# Reading an Antibody Interface Edit by Edit: A Viral Endonuclease

The target is an endonuclease from Certrevirus.

Target sequence: MNPDDLLPTVTAIVGYDIYPHYLVTKGKLLPGGKVKTDCGTYAADSILRILPESDYEQYEATRRKVSSEYREKERQLRVDILKQNGVNFLPVK

Starting antibody, heavy-chain and light-chain variable domains, each numbered sequentially from its first residue: VH: EVKLVESGEGLVKPGGSLKLSCAASGFTVSKYSMSWVRQTPEKRLDWVAYIDYVEGDIYYADTVKGRFTISRDNARNTLYLQMSSLKSEDTAMYYCTRGGPYGHAEGMQVWGTGTTVTVSS VL: DIVMTQSQKFMSTSVGDRVSVTCKASQNIESHVAWYQQKSGQSPKVVIYSADFRHSGVPDRFTGSGSGTDFTLTISNVQSEDLAEYFCHQNGKAPQTFGGGTKLEIK

Here is the predicted structure of the unmutated complex.
């Protein structure tokens, strides 16, 4: 039995360069605030938040909603700027 | 400029050995997760080996485990792949890759130009 | 090992169209998916990582979506330079694995 198997499983919010872009993942909480997964370890300084394991679904659903809303706002902003400058496009689905 | 350059190409008979090198510039290899990925003649991408930088854990594809060894030389800023007991299915273009700064989920952000390994009798 | 399935080997489209490339993981990998573009004679390049993060310098007509097992790369307003092979890749559980690729052809 690997000693790490006895460590608590947590939900981690892993931060990237630009909010609102972040990852929600589960893994074993290591000493020093690192999170070990089945494919590597997230460094403590890349982790914005440690949460109970049970919070994964709530935070992942929120992340997906935020990501989707951000993409739509970015698309609409560009369309608006193009129209403001006299560039007209056919609708894109 | 961030750059990876592989070397060590070769034509090797089955059962032979070959060592690939990957010289990194523009970043420190010990501060990033590093991988070897190969592309077969059929264009399939196969993950080969990986060093996770946070804990130094090493991972291998099952098809190369026990035959290939990934390592790095921090003083030379170089990643290696020692290959032994080579088989015809190891024939591929071998790429060195670097991960992103925040974790393995960032995928392979930097790729080298590749080096060719051919295993045939 | 986690199998990544790209069910469409080839897709043909026209400039200005919208195309979706799909990838299915055999097990839950959370959002640990990256998408790579490979043009003829070149090394692969990451376009999307962590399921829906666009890599720096990638046009915003490229979007990624999905979580768990079902993932999609969508290219809107397809341009002639998008002619390439597209691979999905899981990095949620070692050994990491790639999909078989989808070749996108532009008419």
């Amino acid at each position: 039995m690997n000693p790490d198997d006895l460590l608590p499983t947590v939900t981690a919010i892993v931060g990237y360069d630009i909010y609102p872009h972040y990852l929600v993942t589960k893994g074993k909480l290591l000493p020093g605030g690192k999170v070990k997964t089945d494919c590597g370890t997230y460094a403590a300084d890349s982790i914005l938040r440690i949460l109970p394991e049970s919070d994964y679904e709530q935070y992942e659903a929120t992340r997906r909603k935020v990501s989707s809303e951000y993409r739509e706002k970015e698309r609409q902003l560009r369309v608006d700027i193009l129209k403001q400058n006299g560039v007209n496009f056919l609708p894109v689905k | 400029e961030v750059k990876l350059v592989e070397s060590g190409e070769g034509l090797v008979k089955p059962g032979g050995s070959l060592k690939l090198s990957c010289a990194a510039s523009g970043f420190t290899v010990s501060k990033y997760s590093m991988s070897w990925v190969r592309q077969t003649p059929e264009k399939r991408l196969d993950w080969v080996a990986y060093i996770d930088y946070v804990e130094g854990d090493i991972y291998y594809a099952d098809t190369v485990k026990g035959r290939f060894t990934i390592s790095r030389d921090n003083a030379r800023n170089t990643l290696y792949l020692q290959m032994s007991s080579l088989k015809s299915e190891d024939t591929a273009m071998y790429y060195c890759t670097r991960g992103g700064p925040y974790g393995h989920a960032e995928g392979m952000q930097v790729w080298g130009t590749g080096t060719t390994v051919t295993v045939s009798s | 090992d986690i199998v990544m399935t790209q069910s469409q080997k080839f897709m043909s489209t026209s400039v200005g169209d919208r195309v979706s490339v799909t990838c299915k993981a055999s097990q839950n990998i959370e959002s640990h998916v990256a998408w790579y573009q490979q043009k003829s004679g070149q090394s692969p390049k990451v376009v999307i990582y962590s399921a829906d993060f666009r890599h720096s310098g990638v046009p915003d007509r490229f979007t990624g979506s999905g979580s768990g097992t079902d993932f999609t790369l969508t290219i809107s307003n397809v341009q002639s330079e998008d002619l390439a092979e597209y691979f999905c890749h899981q990095n949620g559980k070692a050994p990491q694995t790639f999909g078989g690729g989808t070749k996108l052809e532009i008419k």

All structures and outcomes here are computed; a change in binding is a prediction, not a measurement.

## Step 1: Light-chain E30Y and D52S

The light-chain E30Y and D52S mutant should bind the target far less avidly than the running best, which at this point is the starting design. In the first light-chain CDR, the side chain of Glu30 hydrogen-bonds to target Thr25 and the backbone of Lys26, and lies against Thr25 and Tyr56; Tyr30 keeps only Tyr56. In the second, Asp52 forms a salt bridge with target Arg63 and a hydrogen bond with Ser67, whereas Ser52 has only a backbone hydrogen bond to Arg71. A likely reason is the loss of two acidic side chains beside a basic part of the target. The starting design is kept.

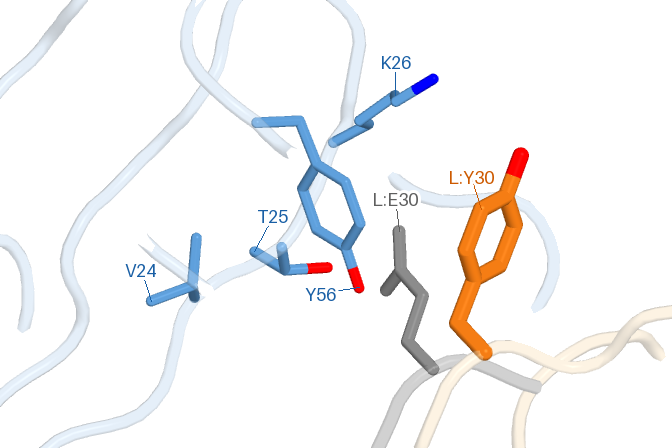
Light-chain E30Y, with the old side chain in gray, the new one in orange and target residues Val24, Thr25, Lys26 and Tyr56 in blue. In every panel, a dashed line is a polar contact in that particular model; only those that persist from model to model count as bonds in the text.

## Step 2: Heavy-chain D52K and V54T

In the heavy-chain D52K and V54T variant, the bond with the target is predicted to be much weaker than in the running best. Both positions sit in the second heavy-chain CDR. Asp52 lies against target Gly40 and hydrogen-bonds to the backbone of Thr41, while Val54 rests on Lys34, Thr41 and Ala43. The model does not place the edited binder with confidence, so no replacement contacts can be read. Lysine may suit this region poorly, since the target already presents Lys34 and Lys36 there. Neither edit is kept.

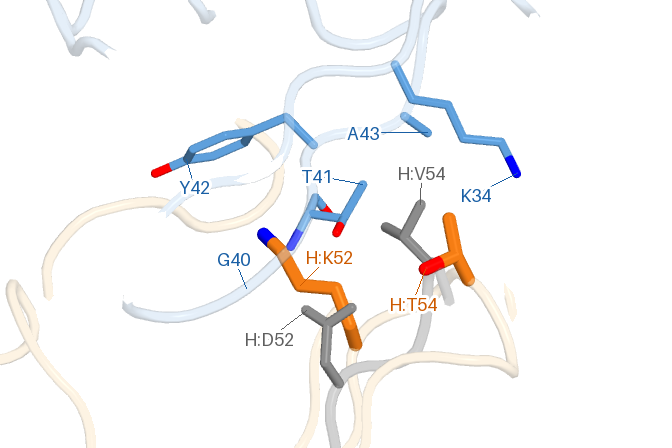
Heavy-chain D52K and V54T, shown near target residues Lys34, Gly40, Thr41, Tyr42 and Ala43.

## Step 3: Heavy-chain H104G and A105R

If heavy-chain H104G and A105R are made, binding to the target is likely to be poorer. In the third heavy-chain CDR, His104 hydrogen-bonds to target Thr37 and Tyr42 and packs against both, as well as Cys39 and Gly40. Gly104 holds no steady contact. Ala105 only grazes Leu23 and Tyr42, while Arg105 hydrogen-bonds to Thr25 and lies against Thr37 and Tyr42. The new arginine contacts apparently do not make up for the loss of the histidine side chain. The running best is unchanged.

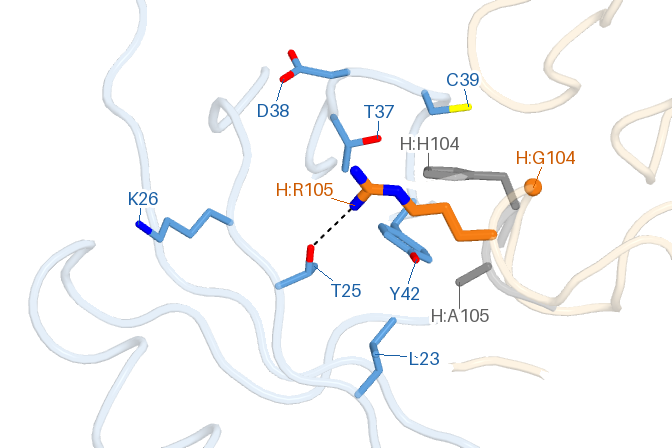
Heavy-chain H104G and A105R, shown with target residues Leu23, Thr25, Lys26, Thr37, Asp38, Cys39 and Tyr42.

## Step 4: Heavy-chain E55D and D57E, light-chain F53V

Heavy-chain E55D and D57E with light-chain F53V are, by prediction, an improvement on the running best. Asp55 keeps the salt bridge that Glu55 makes with target Lys34, though it gives up packing on Leu30, Lys34 and Thr41. Glu57 likewise keeps Asp57's salt bridge with Lys36. In the second light-chain CDR, Phe53 rests on His21 and Tyr22; the smaller Val53 rests on Tyr16 and His21. Light-chain His32 also gains contact with Leu23. Both acidic charges survive, which probably helps, but the three edits cannot be separated. All three are carried forward in the new running best.

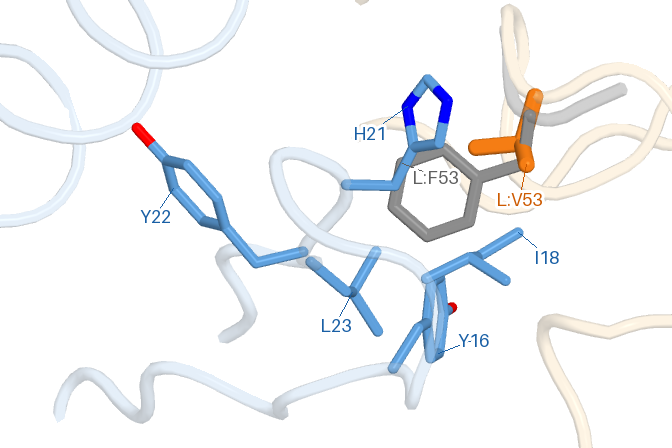
Light-chain F53V, shown with target residues Tyr16, Ile18, His21, Tyr22 and Leu23.

## Step 5: Heavy-chain V54I and light-chain K93R

For heavy-chain V54I with light-chain K93R, the predicted change in binding is a decrease. Ile54 touches the same target residues as Val54, Thr41 and Ala43. In the third light-chain CDR, Lys93 packs on target Asp38, but Arg93 makes only slight contact with Asp38 and Cys39. Its neighbor Ala94 loses a backbone-to-backbone hydrogen bond with Asp38 and its packing on Cys39. As the charge at 93 is unchanged, arginine's larger size may be what disturbs this edge. The running best stands.

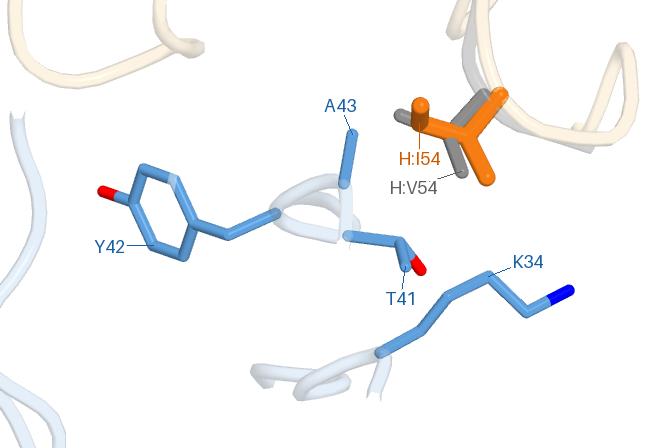
Heavy-chain V54I, shown with target residues Lys34, Thr41, Tyr42 and Ala43.

## Step 6: Heavy-chain A105P and light-chain H32F

The variant with heavy-chain A105P and light-chain H32F is predicted to lose a large amount of affinity. Pro105 keeps Ala105's contact with target Leu23 and adds Tyr42. In the first light-chain CDR, His32 rests on Leu23 and hydrogen-bonds to Tyr42; Phe32 contacts Thr25 instead. Light-chain Glu30 loses its contacts with Thr25, and heavy-chain His104 its hydrogen bond to Tyr42. One plausible cost is that phenylalanine's side chain cannot hydrogen-bond as histidine's does. Both edits are dropped.

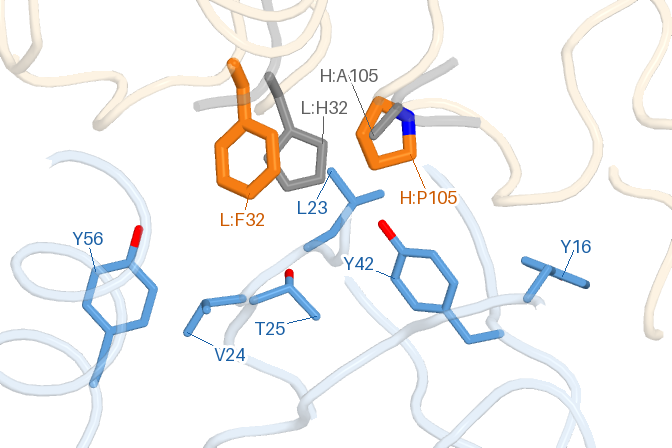
Light-chain H32F and heavy-chain A105P, shown with target residues Tyr16, Leu23, Val24, Thr25, Tyr42 and Tyr56.

## Step 7: Heavy-chain Y50W and G103V

The heavy-chain Y50W and G103V mutant should bind the target less avidly than the running best. Locally, both edits add contact: Trp50 packs on target Cys39 and Gly40, where Tyr50 has only a slight touch on Cys39, and Val103 reaches Leu23, where Gly103 just meets Tyr42. Elsewhere, however, heavy-chain Tyr102 leaves Asp17 and His104 loses both its hydrogen bond and its packing with Thr37. The added bulk may push these neighbors out of place. The running best remains as it was.

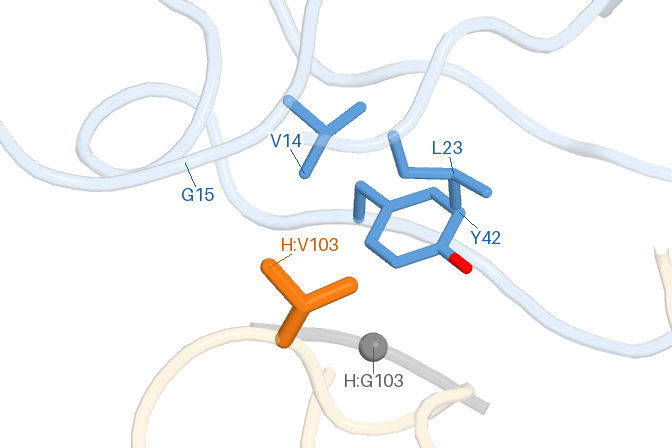
Heavy-chain G103V, with the old binder laid onto the new pose near target residues Val14, Gly15, Leu23 and Tyr42.

## Step 8: Heavy-chain Y102G and A105G

In the heavy-chain Y102G and A105G variant, the bond with the target is predicted to be weaker than in the running best. Tyr102 rests on target Tyr16 and Asp17; Gly102 has only passing contact with Val14, Tyr16 and Tyr42. Ala105 gives up Leu23, and Gly105 makes a backbone hydrogen bond to Tyr42. Light-chain Glu30 gains a salt bridge with Lys26 but loses its hydrogen bond to Thr25. The likeliest cost is the missing aromatic side chain at 102. Neither glycine is kept.

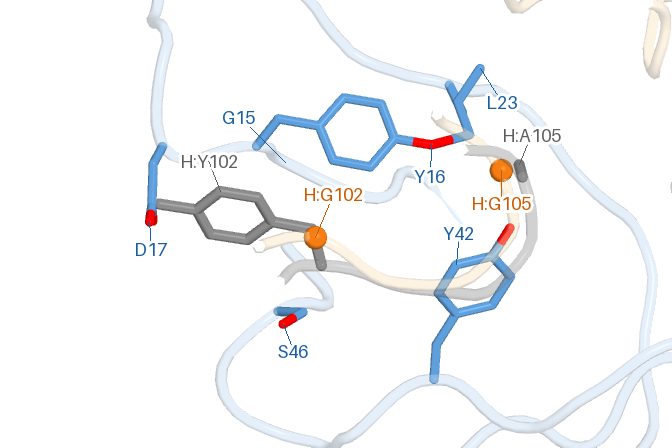
Heavy-chain Y102G and A105G, shown with target residues Gly15, Tyr16, Asp17, Leu23, Tyr42 and Ser46.

## Step 9: Heavy-chain D52T and A105Y

If heavy-chain D52T and A105Y are made, binding to the target is likely to be poorer. Thr52 holds none of Asp52's contacts with target Gly40 and Thr41. Tyr105 extends Ala105's contact with Leu23 to Val14 and Tyr42. Meanwhile, Glu57 loses its salt bridge with Lys36, and His104 its hydrogen bond to Thr37. The larger side chain at 105 gains surface, but seemingly at its neighbors' expense. The running best is retained.

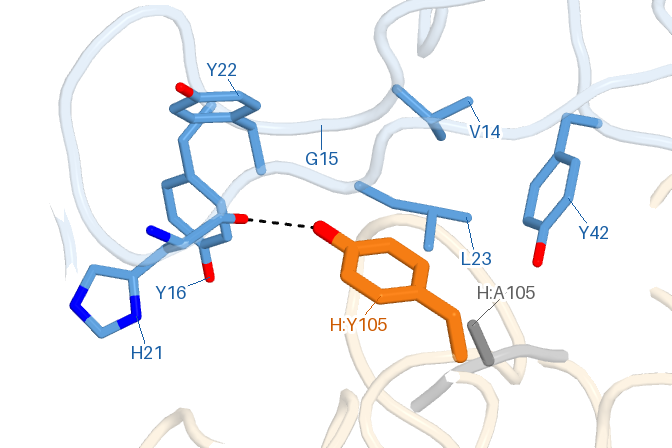
Heavy-chain A105Y, shown with target residues Val14, Gly15, Tyr16, His21, Tyr22, Leu23 and Tyr42.

## Step 10: Heavy-chain D52T and H104N, light-chain R54Y

Heavy-chain D52T and H104N with light-chain R54Y are, by prediction, a large regression from the running best. Thr52 again finds no steady contact, and Asn104 keeps only a slight touch on target Cys39 from His104's broad set. In the second light-chain CDR, Arg54 forms a salt bridge with target Glu74; Tyr54 hydrogen-bonds to Glu74 and packs on Arg71. Asparagine is polar but lacks histidine's aromatic ring, which may explain part of the loss. None of the three is carried forward.

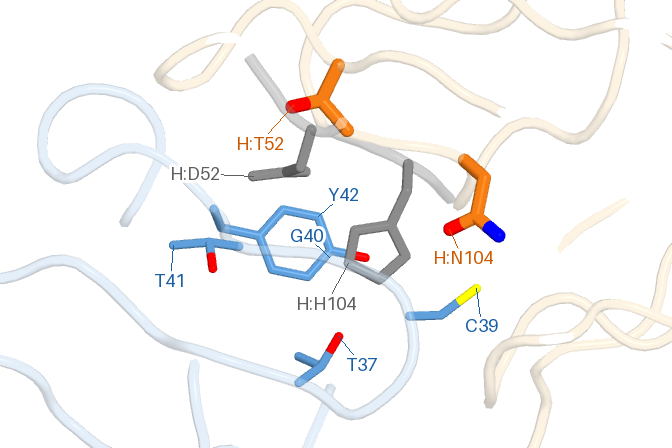
Heavy-chain H104N and D52T, shown with target residues Thr37, Cys39, Gly40, Thr41 and Tyr42.

## Step 11: Heavy-chain D55F and H104L

For heavy-chain D55F with H104L, the predicted change in binding is a large decrease. Asp55 is the salt-bridge partner of target Lys34, and His104 combines hydrogen bonds to Thr37 and Tyr42 with packing. The edited complex is not modelled with confidence, so the new side chains' contacts remain unknown. Still, phenylalanine has no charge to offer Lys34, and leucine cannot hydrogen-bond through its side chain, so both swaps plausibly hurt. The running best stays in place.

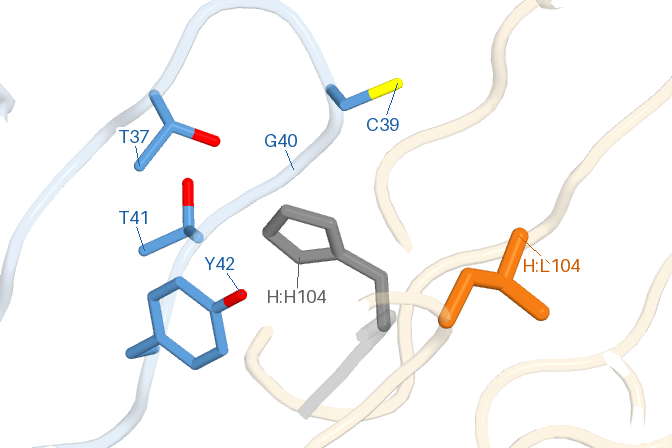
Heavy-chain H104L, shown with target residues Thr37, Cys39, Gly40, Thr41 and Tyr42.

## Step 12: Heavy-chain Y50D and A105L, light-chain N91T

The variant with heavy-chain Y50D and A105L and light-chain N91T is predicted to lose a large amount of affinity. Positions 50 and 91 brush target Cys39 before and after. Leu105 extends Ala105's contact with Leu23 to Thr25 and Tyr42, and heavy-chain Tyr53 gains contacts with Ala43 and Ser46. Against this, Tyr102 leaves Asp17, His104 loses its hydrogen bond to Tyr42, and light-chain Glu30 loses its hydrogen bond to Thr25. The contacts do not fully explain so large a drop. All three edits are set aside.

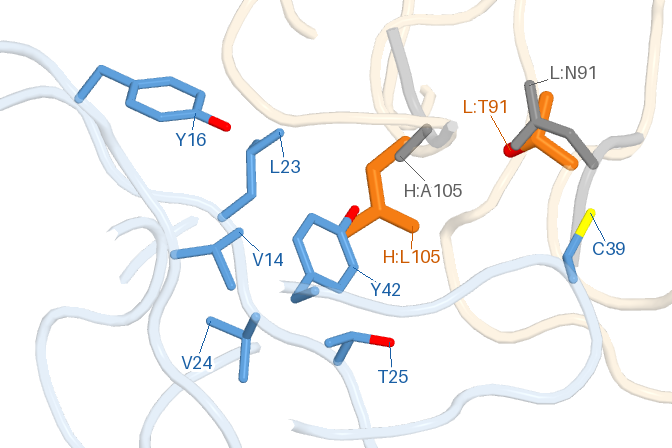
Heavy-chain A105L and light-chain N91T, shown with target residues Val14, Tyr16, Leu23, Val24, Thr25, Cys39 and Tyr42.

## Step 13: Heavy-chain Y102H and light-chain Y49F

The heavy-chain Y102H and light-chain Y49F mutant should bind the target more avidly than the running best. Tyr102 packs on target Tyr16 and Asp17; His102 packs on Tyr16 and Ser46 and hydrogen-bonds to Asp17 and Ser46. At framework position 49, Phe49 keeps Tyr49's contact with Tyr16 and adds Ile18. Heavy-chain Val54 also regains Lys34. Histidine probably suits this spot by being both aromatic and polar, though the two edits' shares are unknown. Both join the running best.

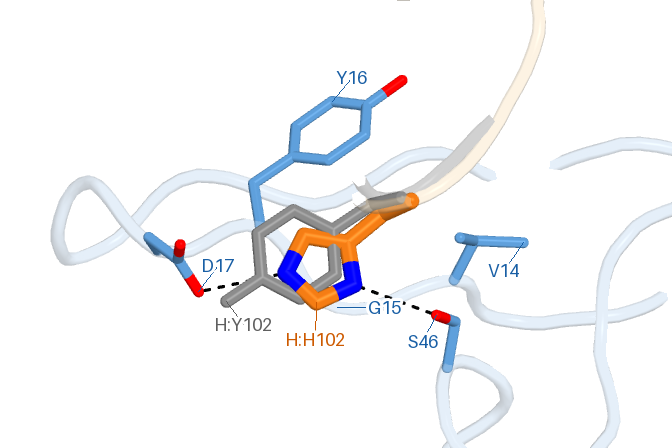
Heavy-chain Y102H, shown with target residues Val14, Gly15, Tyr16, Asp17 and Ser46.

## Step 14: Heavy-chain V54H and light-chain V53W

In the heavy-chain V54H and light-chain V53W variant, the bond with the target is predicted to be much weaker than in the running best. His54 retains only Ala43 of the Lys34, Thr41 and Ala43 patch that Val54 covers. Trp53 trades Tyr16 for Pro20, Ser67 and Tyr70 while keeping His21. Heavy-chain Glu57 loses its salt bridge with Lys36, and His102 its hydrogen bond to Asp17. Tryptophan's size may force this rearrangement. The running best is not altered.

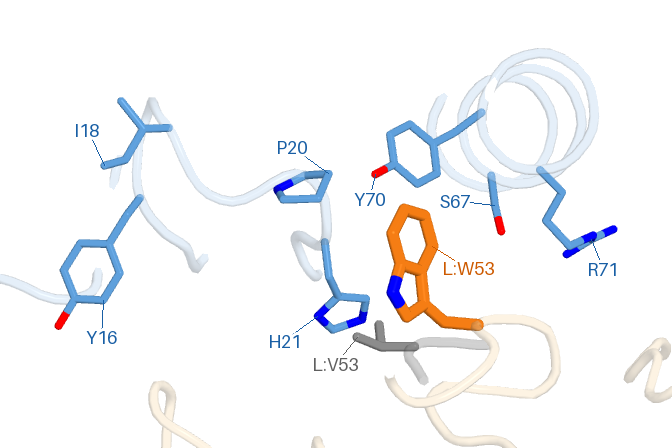
Light-chain V53W, shown with target residues Tyr16, Ile18, Pro20, His21, Ser67, Tyr70 and Arg71.

## Step 15: Heavy-chain V54Y and G103Q, light-chain E30I

If heavy-chain V54Y and G103Q are made with light-chain E30I, binding to the target is likely to be much poorer. Val54 covers target Lys34, Thr41 and Ala43, Gly103 just meets Tyr42, and Glu30 bonds with Thr25 and the backbone of Lys26. The model gives no trustworthy placement for the edited binder, so new contacts cannot be compared. Isoleucine cannot replace glutamate's charge or hydrogen bonds, a probable part of the cost. The running best holds.

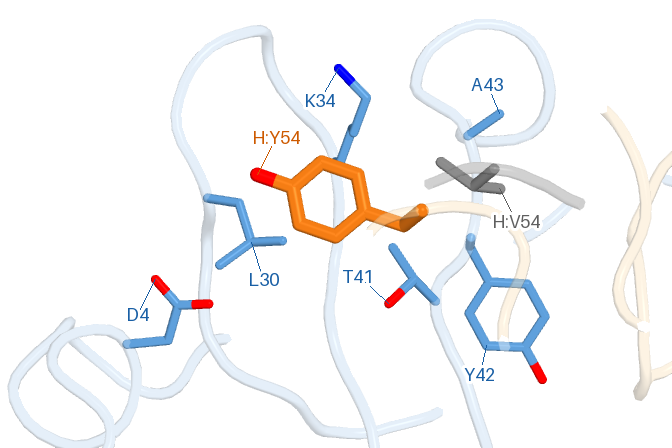
Heavy-chain V54Y, shown with target residues Asp4, Leu30, Lys34, Thr41, Tyr42 and Ala43.

## Step 16: Heavy-chain E106P, light-chain F49Y and V53F

Heavy-chain E106P with light-chain F49Y and V53F is, by prediction, a large regression from the running best. The light-chain edits restore the starting residues. Pro106 loses Glu106's contact with target Tyr16. Tyr49 moves from Tyr16 and Ile18 to His21, and Phe53 from Tyr16 and His21 to His21 and Tyr70. All three positions thus let go of Tyr16, and heavy-chain Glu57 loses its salt bridge with Lys36. That shared loss is a reasonable explanation. The edits are not kept.

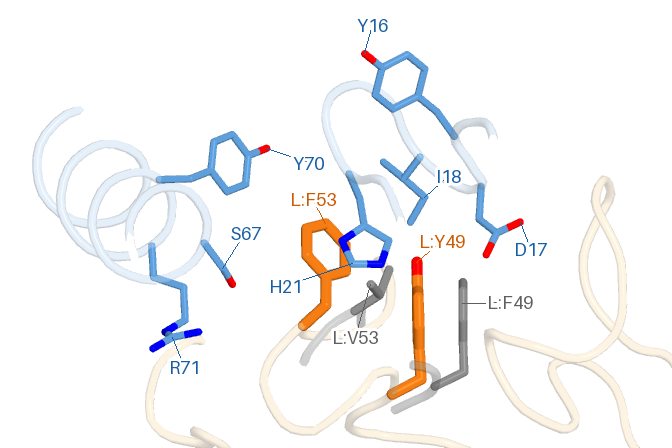
Light-chain V53F and F49Y, shown with target residues Tyr16, Asp17, Ile18, His21, Ser67, Tyr70 and Arg71.

## Step 17: Light-chain D52E and V53L

For light-chain D52E with V53L, the predicted change in binding is a decrease. Glu52 keeps Asp52's salt bridge with target Arg63 and hydrogen bond to Ser67, and adds a salt bridge with Arg71. Leu53 touches the same Tyr16 and His21 as Val53. The losses lie elsewhere: heavy-chain His102 from Ser46, Ala105 from Leu23, and light-chain Ser31 from Glu60. Slightly longer side chains may shift the fit, but the local contacts alone do not explain the result.

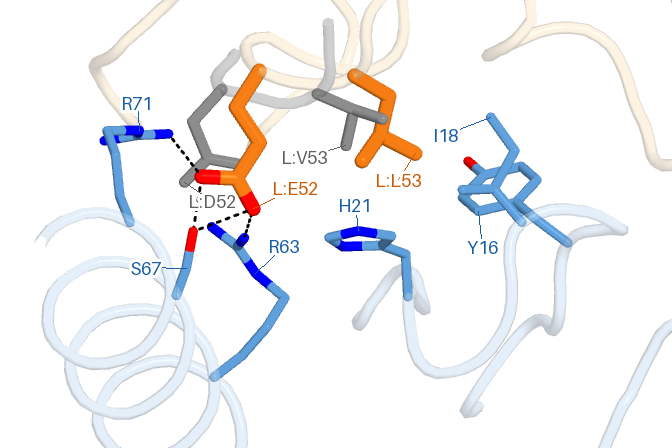
Light-chain D52E and V53L, shown with target residues Tyr16, Ile18, His21, Arg63, Ser67 and Arg71.

## The final design

The best design overall is the running best from Step 13, predicted to bind better than the start. It carries heavy-chain E55D, D57E and Y102H, and light-chain F53V and Y49F.

Final sequence: VH: EVKLVESGEGLVKPGGSLKLSCAASGFTVSKYSMSWVRQTPEKRLDWVAYIDYVDGEIYYADTVKGRFTISRDNARNTLYLQMSSLKSEDTAMYYCTRGGPHGHAEGMQVWGTGTTVTVSS VL: DIVMTQSQKFMSTSVGDRVSVTCKASQNIESHVAWYQQKSGQSPKVVIFSADVRHSGVPDRFTGSGSGTDFTLTISNVQSEDLAEYFCHQNGKAPQTFGGGTKLEIK

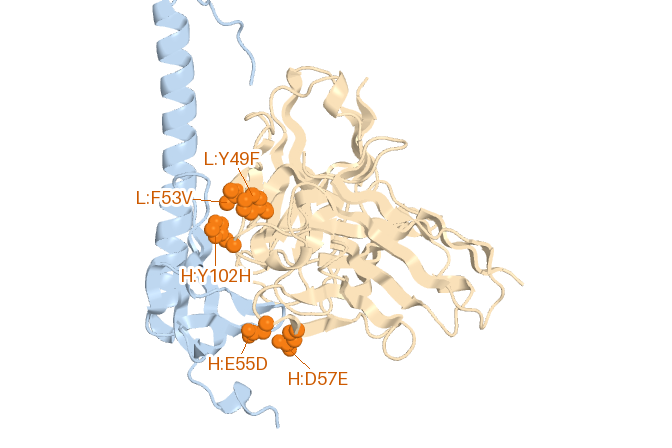
The whole final complex, with the target in pale blue, the binder in pale orange and the side chains that differ from the start as orange spheres.

## What this target wants from a binder

Every step changes at least two residues, so these lessons are what the predictions favor, not isolated effects.

The target's lysines and arginines call for acids. Heavy-chain 55 and 57 do well as aspartate and glutamate, facing Lys34 and Lys36. Light-chain Asp52 faces Arg63, and both serine and the longer glutamate appear in poorer designs. Light-chain Glu30 serves Thr25 and Lys26, where tyrosine and isoleucine both accompany large losses. Light-chain Arg54 is the reverse case, a base facing Glu74.

Heavy-chain 104 favors histidine, which pairs hydrogen bonds with packing around Thr37 and Tyr42; glycine, asparagine and leucine all fare worse in company. Heavy-chain 102 also seems to favor histidine, and light-chain His32 is best left alone.

Small side chains suit the tighter spots: valine at heavy-chain 54 and light-chain 53, alanine at heavy-chain 105. Larger replacements there often add contacts, yet none appears in an improved design. Heavy-chain Asp52 is worth keeping, as threonine loses its contacts.

What to avoid, then, is removing acids that face the basic residues, replacing His104, and adding bulk for its own sake. New local contact is a poor bargain when neighboring residues lose theirs.